Biochemist: The target is a bacterial DUF4422 domain-containing protein: MQKYDVILPVKRNYYIEIVRSQYEHAHYKKDLDEVEKIISEKYPGYLDAFTKVMNRRKLHILNMFVMKKELFNQYCNWLFGILFELEKRINISKYDVYEARIFGFMSERLFNVWLEQQNLKTCDVPVIFLENINWSKKITNFLKRKFIGRIN

The starting minibinder is: QRRVYLNGAEVGELEFDGERYVLVVDKEEAERYRKYIMVSYTDDTITLRNIDTGERITKDTDEFFDRN

Computed backbone of the complex, before any changes:
């Protein structure tokens, strides 16, 4: 069995349109400019990755992933190091809208920046959403996959 | 590395369908946790906040990754 550090959904090809449409929202461009400044000051080794991701037309979206706890800890320490600094600099209101906007929208892009700078084995895979839950079948299939998944 | 996380919450499993690996995600859980964002993280805990209601959920990070 192949060993991957991170498994992700396949990228979506329309984030350049989302970024361009949000450029017309002065708030988003201002926040993004400040994140770039924070990265250049606090994490300068990530600046090239930031520039690459921001100029790319495809991104990993949904903040969806499979990874081990240790790697997730590294990502979160880096991410919140940036987000809490951003909160201080742009004087984010205590209103929930600003917090959701900064943490939700920015974290999706920053995940791609972090991943770009890491030297990790990644695998992009499809996502299937299940609507019909069958608990007994789900348990049975889980045990089958677990048994088969042990064969490396 | 078999659990799928969305915004830091478990929503599914990695599965093999006979040809390729796929992320199999519970739609109801995914729709729920799209409404949450990560707002803090420590060595021991992760905190999620519902963007609509302000509800906060704090989970043990060991429990978060190794429970299922």
């Amino acid at each position: 069995m192949q060993k991957y550090d991170v498994i992700l959904p396949v990228k979506r090809n329309y984030y350049i349109e989302i970024v361009r449409s949000q450029y017309e929202h002065a708030h988003y461009k201002k926040d993004l400019d400040e994140v770039e400044k924070i990265i250049s000051e606090k994490y300068p080794g990530y600046l090239d990755a930031f520039t690459k991701v921001m100029n790319r037309r495809k991104l990993h979206i949904l903040n969806m992933f499979v990874m081990k706890k240790e790697l997730f800890n590294q990502y979160c320490n880096w991410l919140f190091g940036i987000l809490f600094e951003l909160e201080k600099r742009i004087n984010i209101s205590k209103y929930d809208v600003y917090e959701a906007r900064i943490f939700g929208f920015m974290s999706e892009r920053l995940f791609n920046v972090w991943l770009e700078q890491q030297n990790l084995k990644t695998c992009d895979v499809p996502v299937i959403f299940l609507e019909n839950i069958n608990w007994s079948k789900k348990i049975t299939n889980f045990l089958k996959r677990k048994f088969i998944g042990r064969i490396n | 590395q078999r659990r799928v996380y969305l915004n830091g919450a478990e929503v599914g499993e990695l599965e093999f369908d006979g040809e390729r690996y796929v992320l199999v995600v519970d739609k109801e859980e995914a729709e729920r946790y799209r409404k949450y964002i990560m707002v803090s993280y420590t060595d021991d805990t992760i905190t999620l906040r519902n963007i609509d209601t302000g509800e906060r959920i704090t989970k043990d990070t060991d429990e978060f990754f190794d429970r299922n």

Structural biologist: All structures and effects on binding here are computed, not measured.

Biochemist: Quick sanity check on binder mutations E13K and Y21F: predicted gain, loss, or wash?

Structural biologist: A wash, so the start remains the incumbent. Position 13 has no steady contact either way, and F21 trades packing on target M1 for a brush with target V125 and P126.

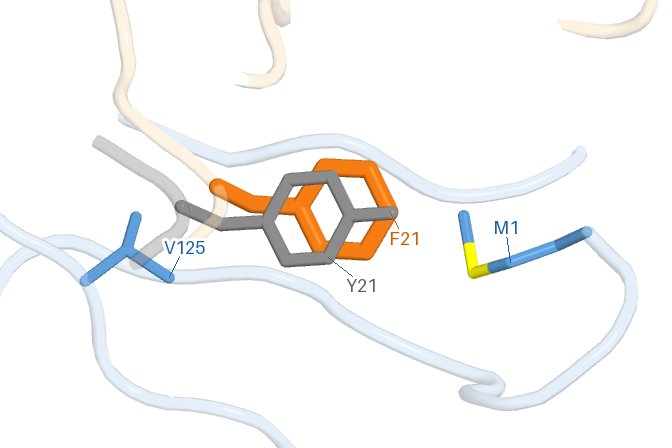
Y21F near target M1 and V125, with the old side chain gray, the new one orange and target residues blue. These views use one predicted model apiece and draw its polar contacts as dashes; some don't hold up in repeat predictions, and the text doesn't count them.

Biochemist: Do L14F, Y21E, K27G and R56H make the modelled binder stickier?

Structural biologist: No, less sticky. Glycine keeps K27's backbone hydrogen bond to target L130 but loses its packing on target F129 and salt bridge to target E131. E21 also leaves target M1, so the blame may be shared.

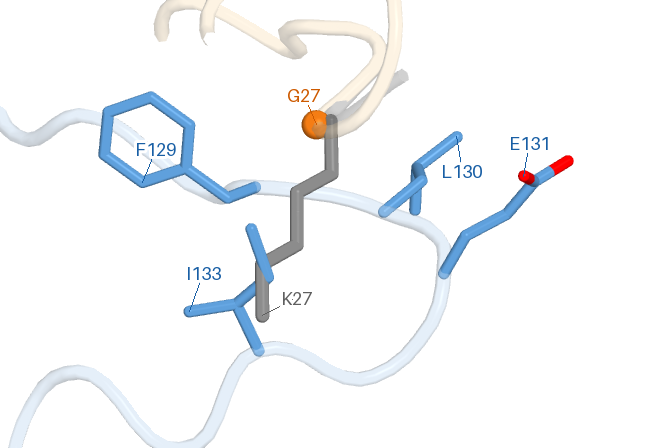
K27G beside target F129, L130 and E131.

Biochemist: Would V4I, E15D, V25F and K27E be expected to mature affinity?

Structural biologist: No, they erode it badly, and no reliable pose emerges. V25 sits against target M64, V127 and F129, where a ring may not fit, and E27 would face the like charge of target E131.

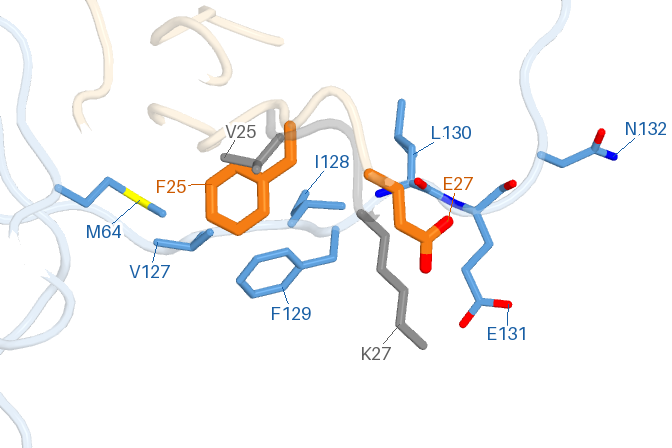
V25F and K27E laid onto the earlier pose, near target M64, V127, F129 and E131.

Biochemist: What's the prediction for K27L with R49Y?

Structural biologist: A large loss, with a shifted pose. L27 keeps lysine's packing but cannot form its salt bridge. Y49 gives up arginine's salt bridges to target D96 and E99 and finds nothing steady instead.

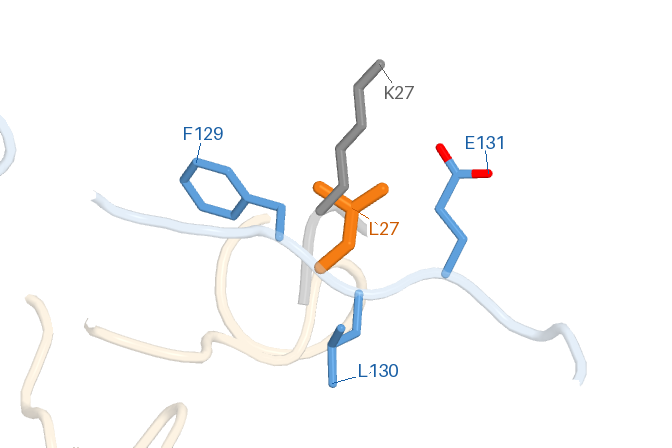
K27L beside target F129, L130 and E131.

Biochemist: Is the binder predicted to be stickier with R2M and L23F?

Structural biologist: No, less sticky. On binder strand 3, F23 reaches further, adding target I7, L8, F65 and V66, but binder V4 and Y5 lose packing. The ring may crowd the neighboring strand.

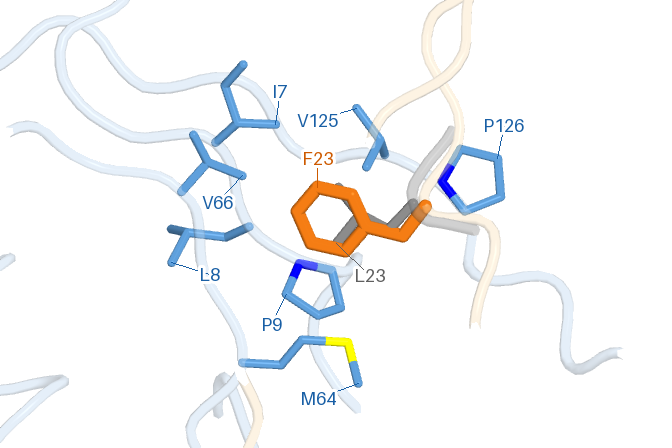
L23F among target I7, L8, P9 and V66.

Biochemist: Do Y21W and R49M mature the computed affinity?

Structural biologist: Yes, and this becomes the incumbent. W21 still packs on target M1. On strand 5, M49 swaps salt bridges for packing on target Y95, D96 and A100, while binder D52 gains a salt bridge to target R101. A flexible nonpolar chain may suit this patch, though the tryptophan could contribute.

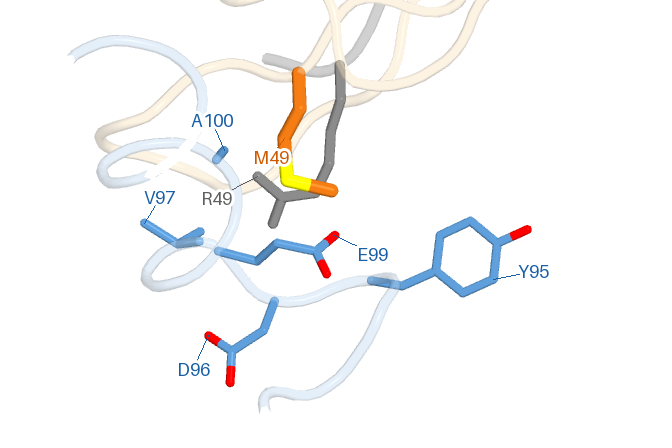
R49M near target Y95, D96 and A100.

Biochemist: R20E and I37T: modelled gain, loss, or wash?

Structural biologist: A gain, and both carry forward. On strand 4, the smaller T37 packs on target A100 and G104 rather than F103 and G104. E20 loosens from target P126, and binder D52's salt bridge disappears. The contacts don't explain the improvement.

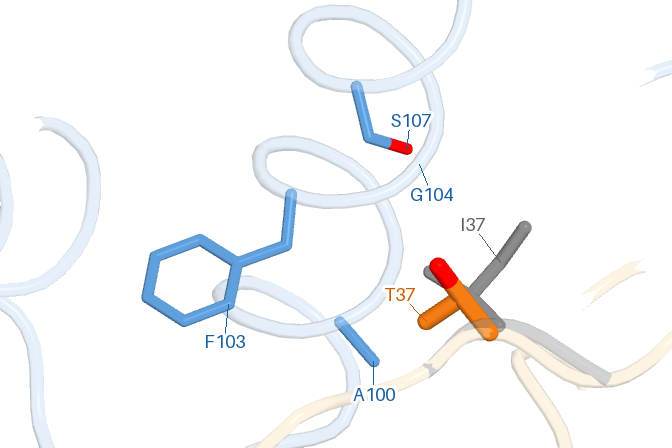
I37T near target A100, F103 and G104.

Biochemist: Should we expect a stickier binder from L23V and V39N?

Structural biologist: No, far less sticky. The shorter V23 no longer reaches target P9. N39 trades packing on target Y95, A100 and F103 for a hydrogen bond to target K94's backbone, probably poor compensation for lost hydrophobic contact.

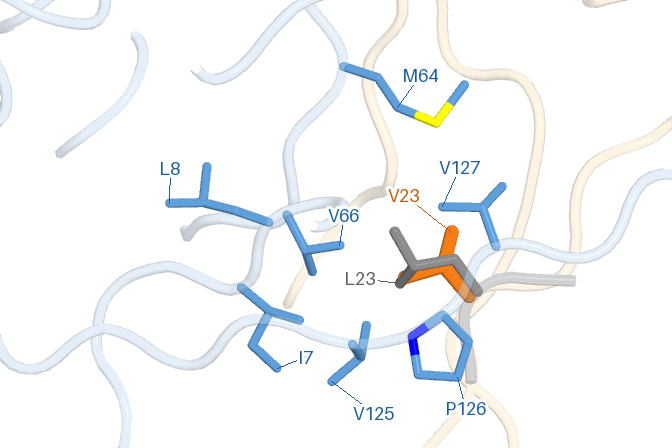
L23V near target V125, P126 and V127.

Biochemist: Would E19L, D26E, M38R and Y41L count as affinity-maturing in the predictions?

Structural biologist: No, affinity falls sharply and the pose is uncertain. Binder M38 and Y41 cover target F72, C76 and F80, an unlikely home for arginine's charge. Leucine also cannot make Y41's hydrogen bond to target N73.

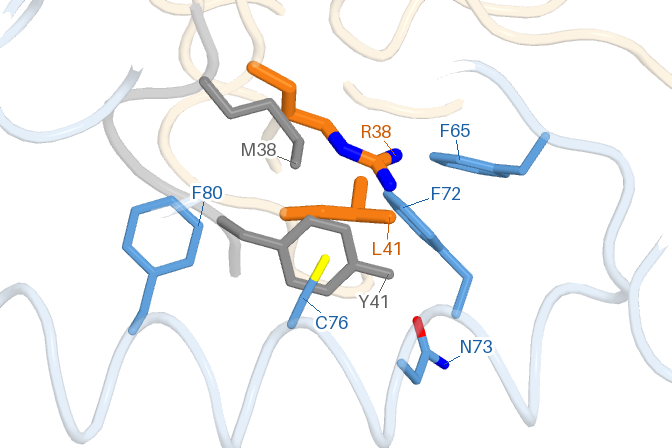
M38R and Y41L laid onto the earlier pose, near target F72, N73, C76 and F80.

Biochemist: How does the predicted balance fall for E28D, T37I, K59V and D62S?

Structural biologist: A gain, giving a new incumbent. The restored I37 packs on target R101 and G104, and binder Y41 now hydrogen-bonds to target N77. S62 gives up a salt bridge to target K69, while positions 28 and 59 make no steady contact. No single mutation can take the credit.

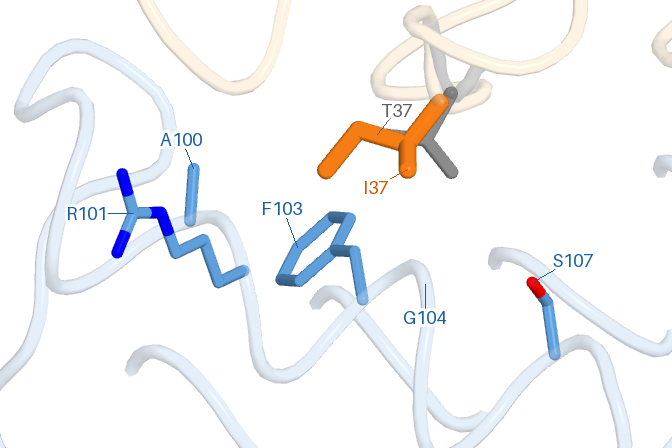
T37I near target A100, R101 and G104.

Biochemist: Do R2W, L23M, A30H and N68K add any computed stickiness?

Structural biologist: No, they reduce it. M23 spreads onto target I7, L8 and F65, but W2 loses arginine's hydrogen bond to target M1's backbone, and binder N7 loses its side-chain bond to target N63.

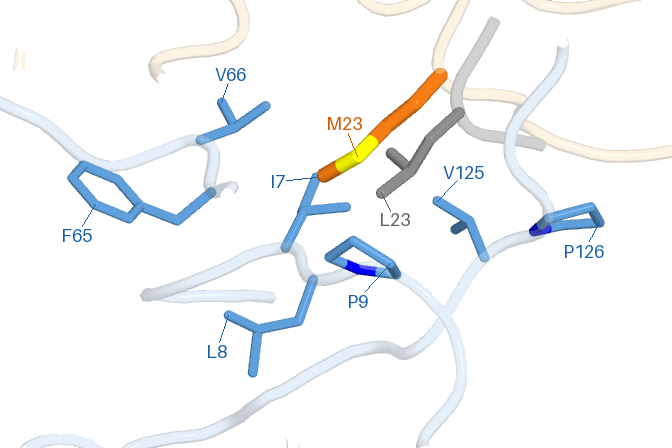
L23M among target I7, L8, P9 and F65.

Biochemist: Is the next step, R2K with S62E, expected to mature affinity?

Structural biologist: No, it erodes it greatly. K2 keeps the charge and the packing on target V66 but loses hold of target M1, suggesting that arginine's reach and hydrogen bonding matter. E62, like serine, only grazes target K69.

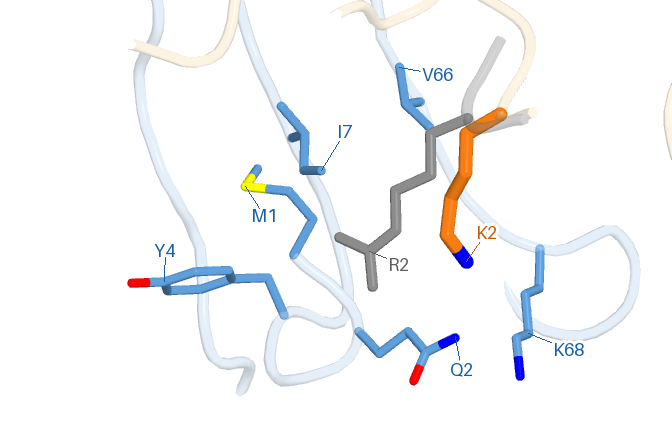
R2K near target M1 and V66.

Biochemist: Quick check on L23I and R56T: predicted gain, loss, or wash?

Structural biologist: A loss. I23 keeps leucine's contacts and adds target L8, though binder V25 slips off target V127. T56, on strand 6, loses arginine's hydrogen bond to target K94's backbone and its packing on target Y95, perhaps because it is too short.

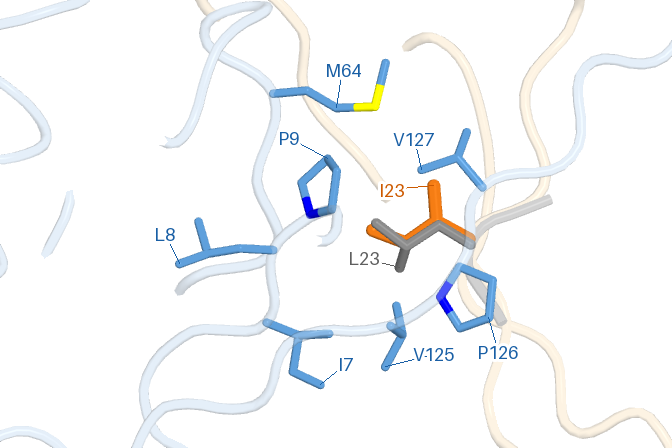
L23I among target L8, P9, V125 and V127.

Biochemist: Do V4L and R56Q make for a stickier binder in the model?

Structural biologist: No, much less sticky. On strand 1, L4 adds target F65 to valine's contacts with target M64 and V66. But Q56 loses the bond to target K94 and only skims target Y95.

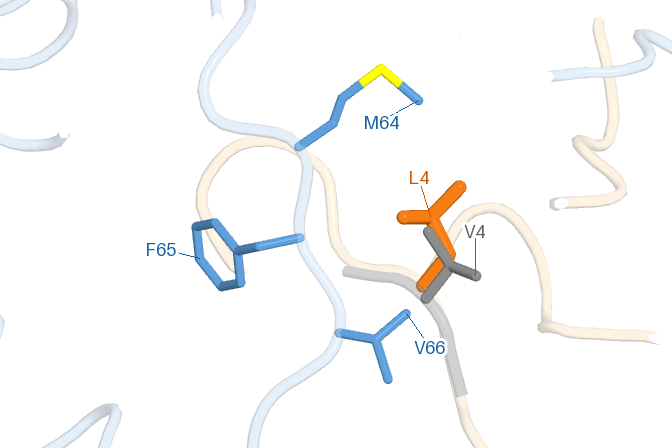
V4L against target M64, F65 and V66.

Biochemist: Would V24W and I37L mature the predicted affinity?

Structural biologist: No, they erode it severely. W24 finds no partner beyond target L130, which valine already touches. L37 moves from target R101 and G104 to A100 and F103. Branching near the backbone, shared by isoleucine and threonine, may suit this strand position better.

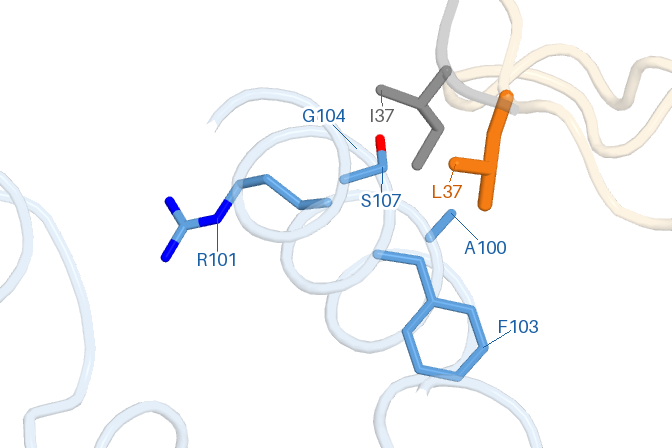
I37L near target A100, R101, F103 and G104.

Biochemist: What's the computed verdict on Y5E, K27E, Y41L and N50D?

Structural biologist: A large loss, with no trustworthy pose. The step removes the rings that pack on target F65 and F80, and again sets an acid beside target E131. Any of these could be responsible.

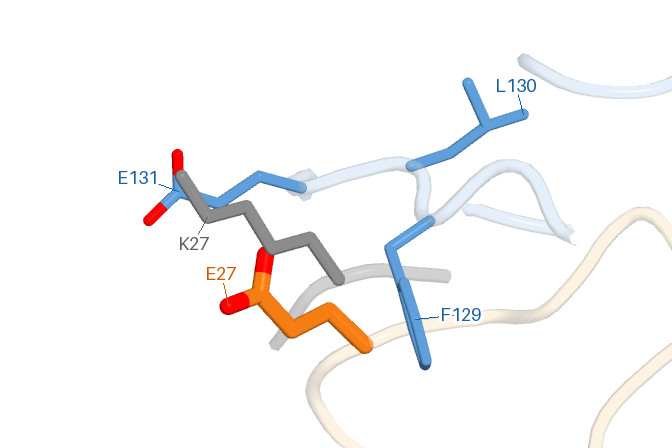
K27E beside target F129, L130 and E131.

Biochemist: Are M38P and F64Y expected to make it stickier?

Structural biologist: No, far less sticky. P38 gains packing on target F72, C76 and F80, though proline may distort its strand. In the binder's tail, Y64 loses all of phenylalanine's contacts with target F65, M67, K69 and F72; its hydroxyl may be unwelcome there.

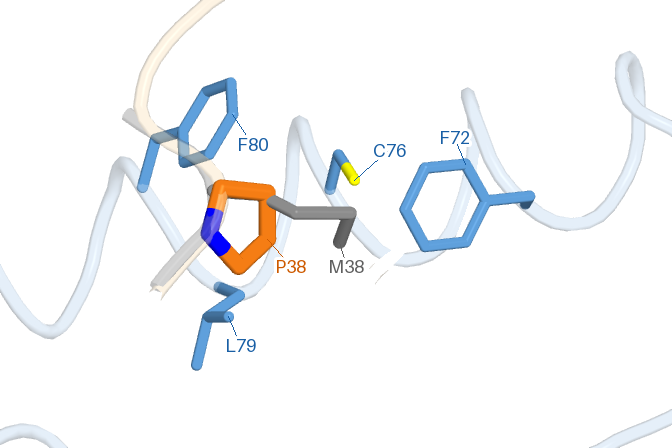
M38P near target F72, C76 and F80, with the old binder laid onto the new pose.

Biochemist: And E13Y with S62D: affinity-maturing, by prediction?

Structural biologist: No, affinity erodes. Y13 makes no steady contact. D62 restores the salt bridge to target K69, but binder L6, K27 and I37 lose packing on target M64, F129 and R101, respectively, which may outweigh it.

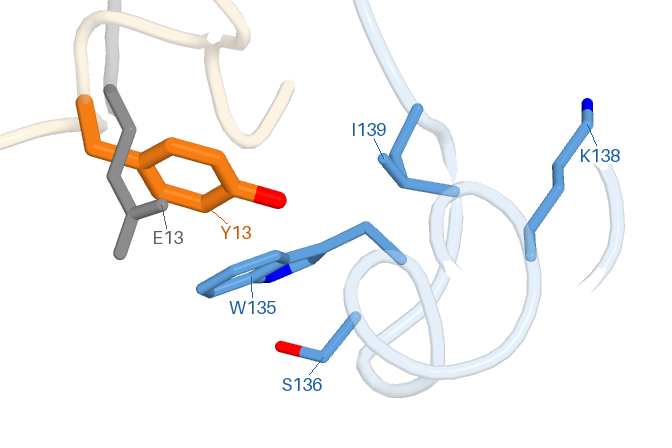
E13Y with target W135, S136, K138 and I139.

Biochemist: Which design comes out best?

Structural biologist: The incumbent from step ten, carrying R20E, Y21W, E28D, R49M, K59V and D62S. It has a confidently modelled interface and is predicted to bind far better than the start: QRRVYLNGAEVGELEFDGEEWVLVVDKDEAERYRKYIMVSYTDDTITLMNIDTGERITVDTSEFFDRN

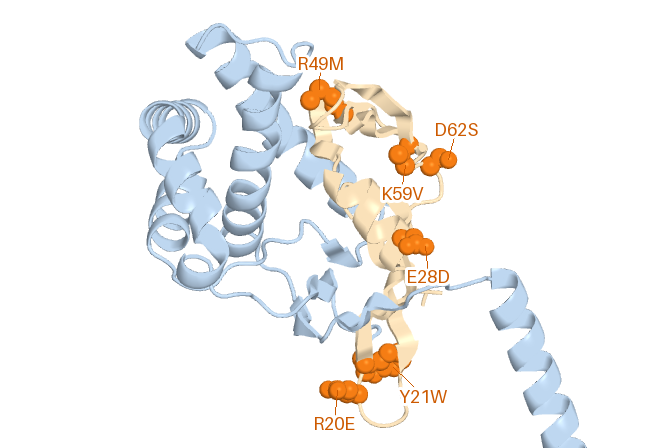
The final complex, with the target pale blue, the binder pale orange and side chains that differ from the start as orange spheres.

Biochemist: So what does this target want from a binder?

Structural biologist: The predictions favor backbone pairing at two sites: binder Y5 and N7 with target F65 and N63, and binder L23, V25 and K27 with target P126, I128 and L130. Around these, they favor modest hydrophobic side chains, V4, L23 and V25, with W21 on target M1 and K27's positive charge beside target E131.

Against the target's helices, they favor isoleucine or threonine at binder position 37, valine at 39, tyrosine at 41, methionine at 49 and phenylalanine at 64. Binder R2 and R56 supply hydrogen bonds to the target's backbone.

They disfavor replacing binder L23, K27 or those two arginines, enlarging V4 or V25, and putting charge against target F72 and F80. Extra contacts or an added salt bridge don't guarantee better predicted binding. Since every step combines mutations, each single-residue preference remains an inference.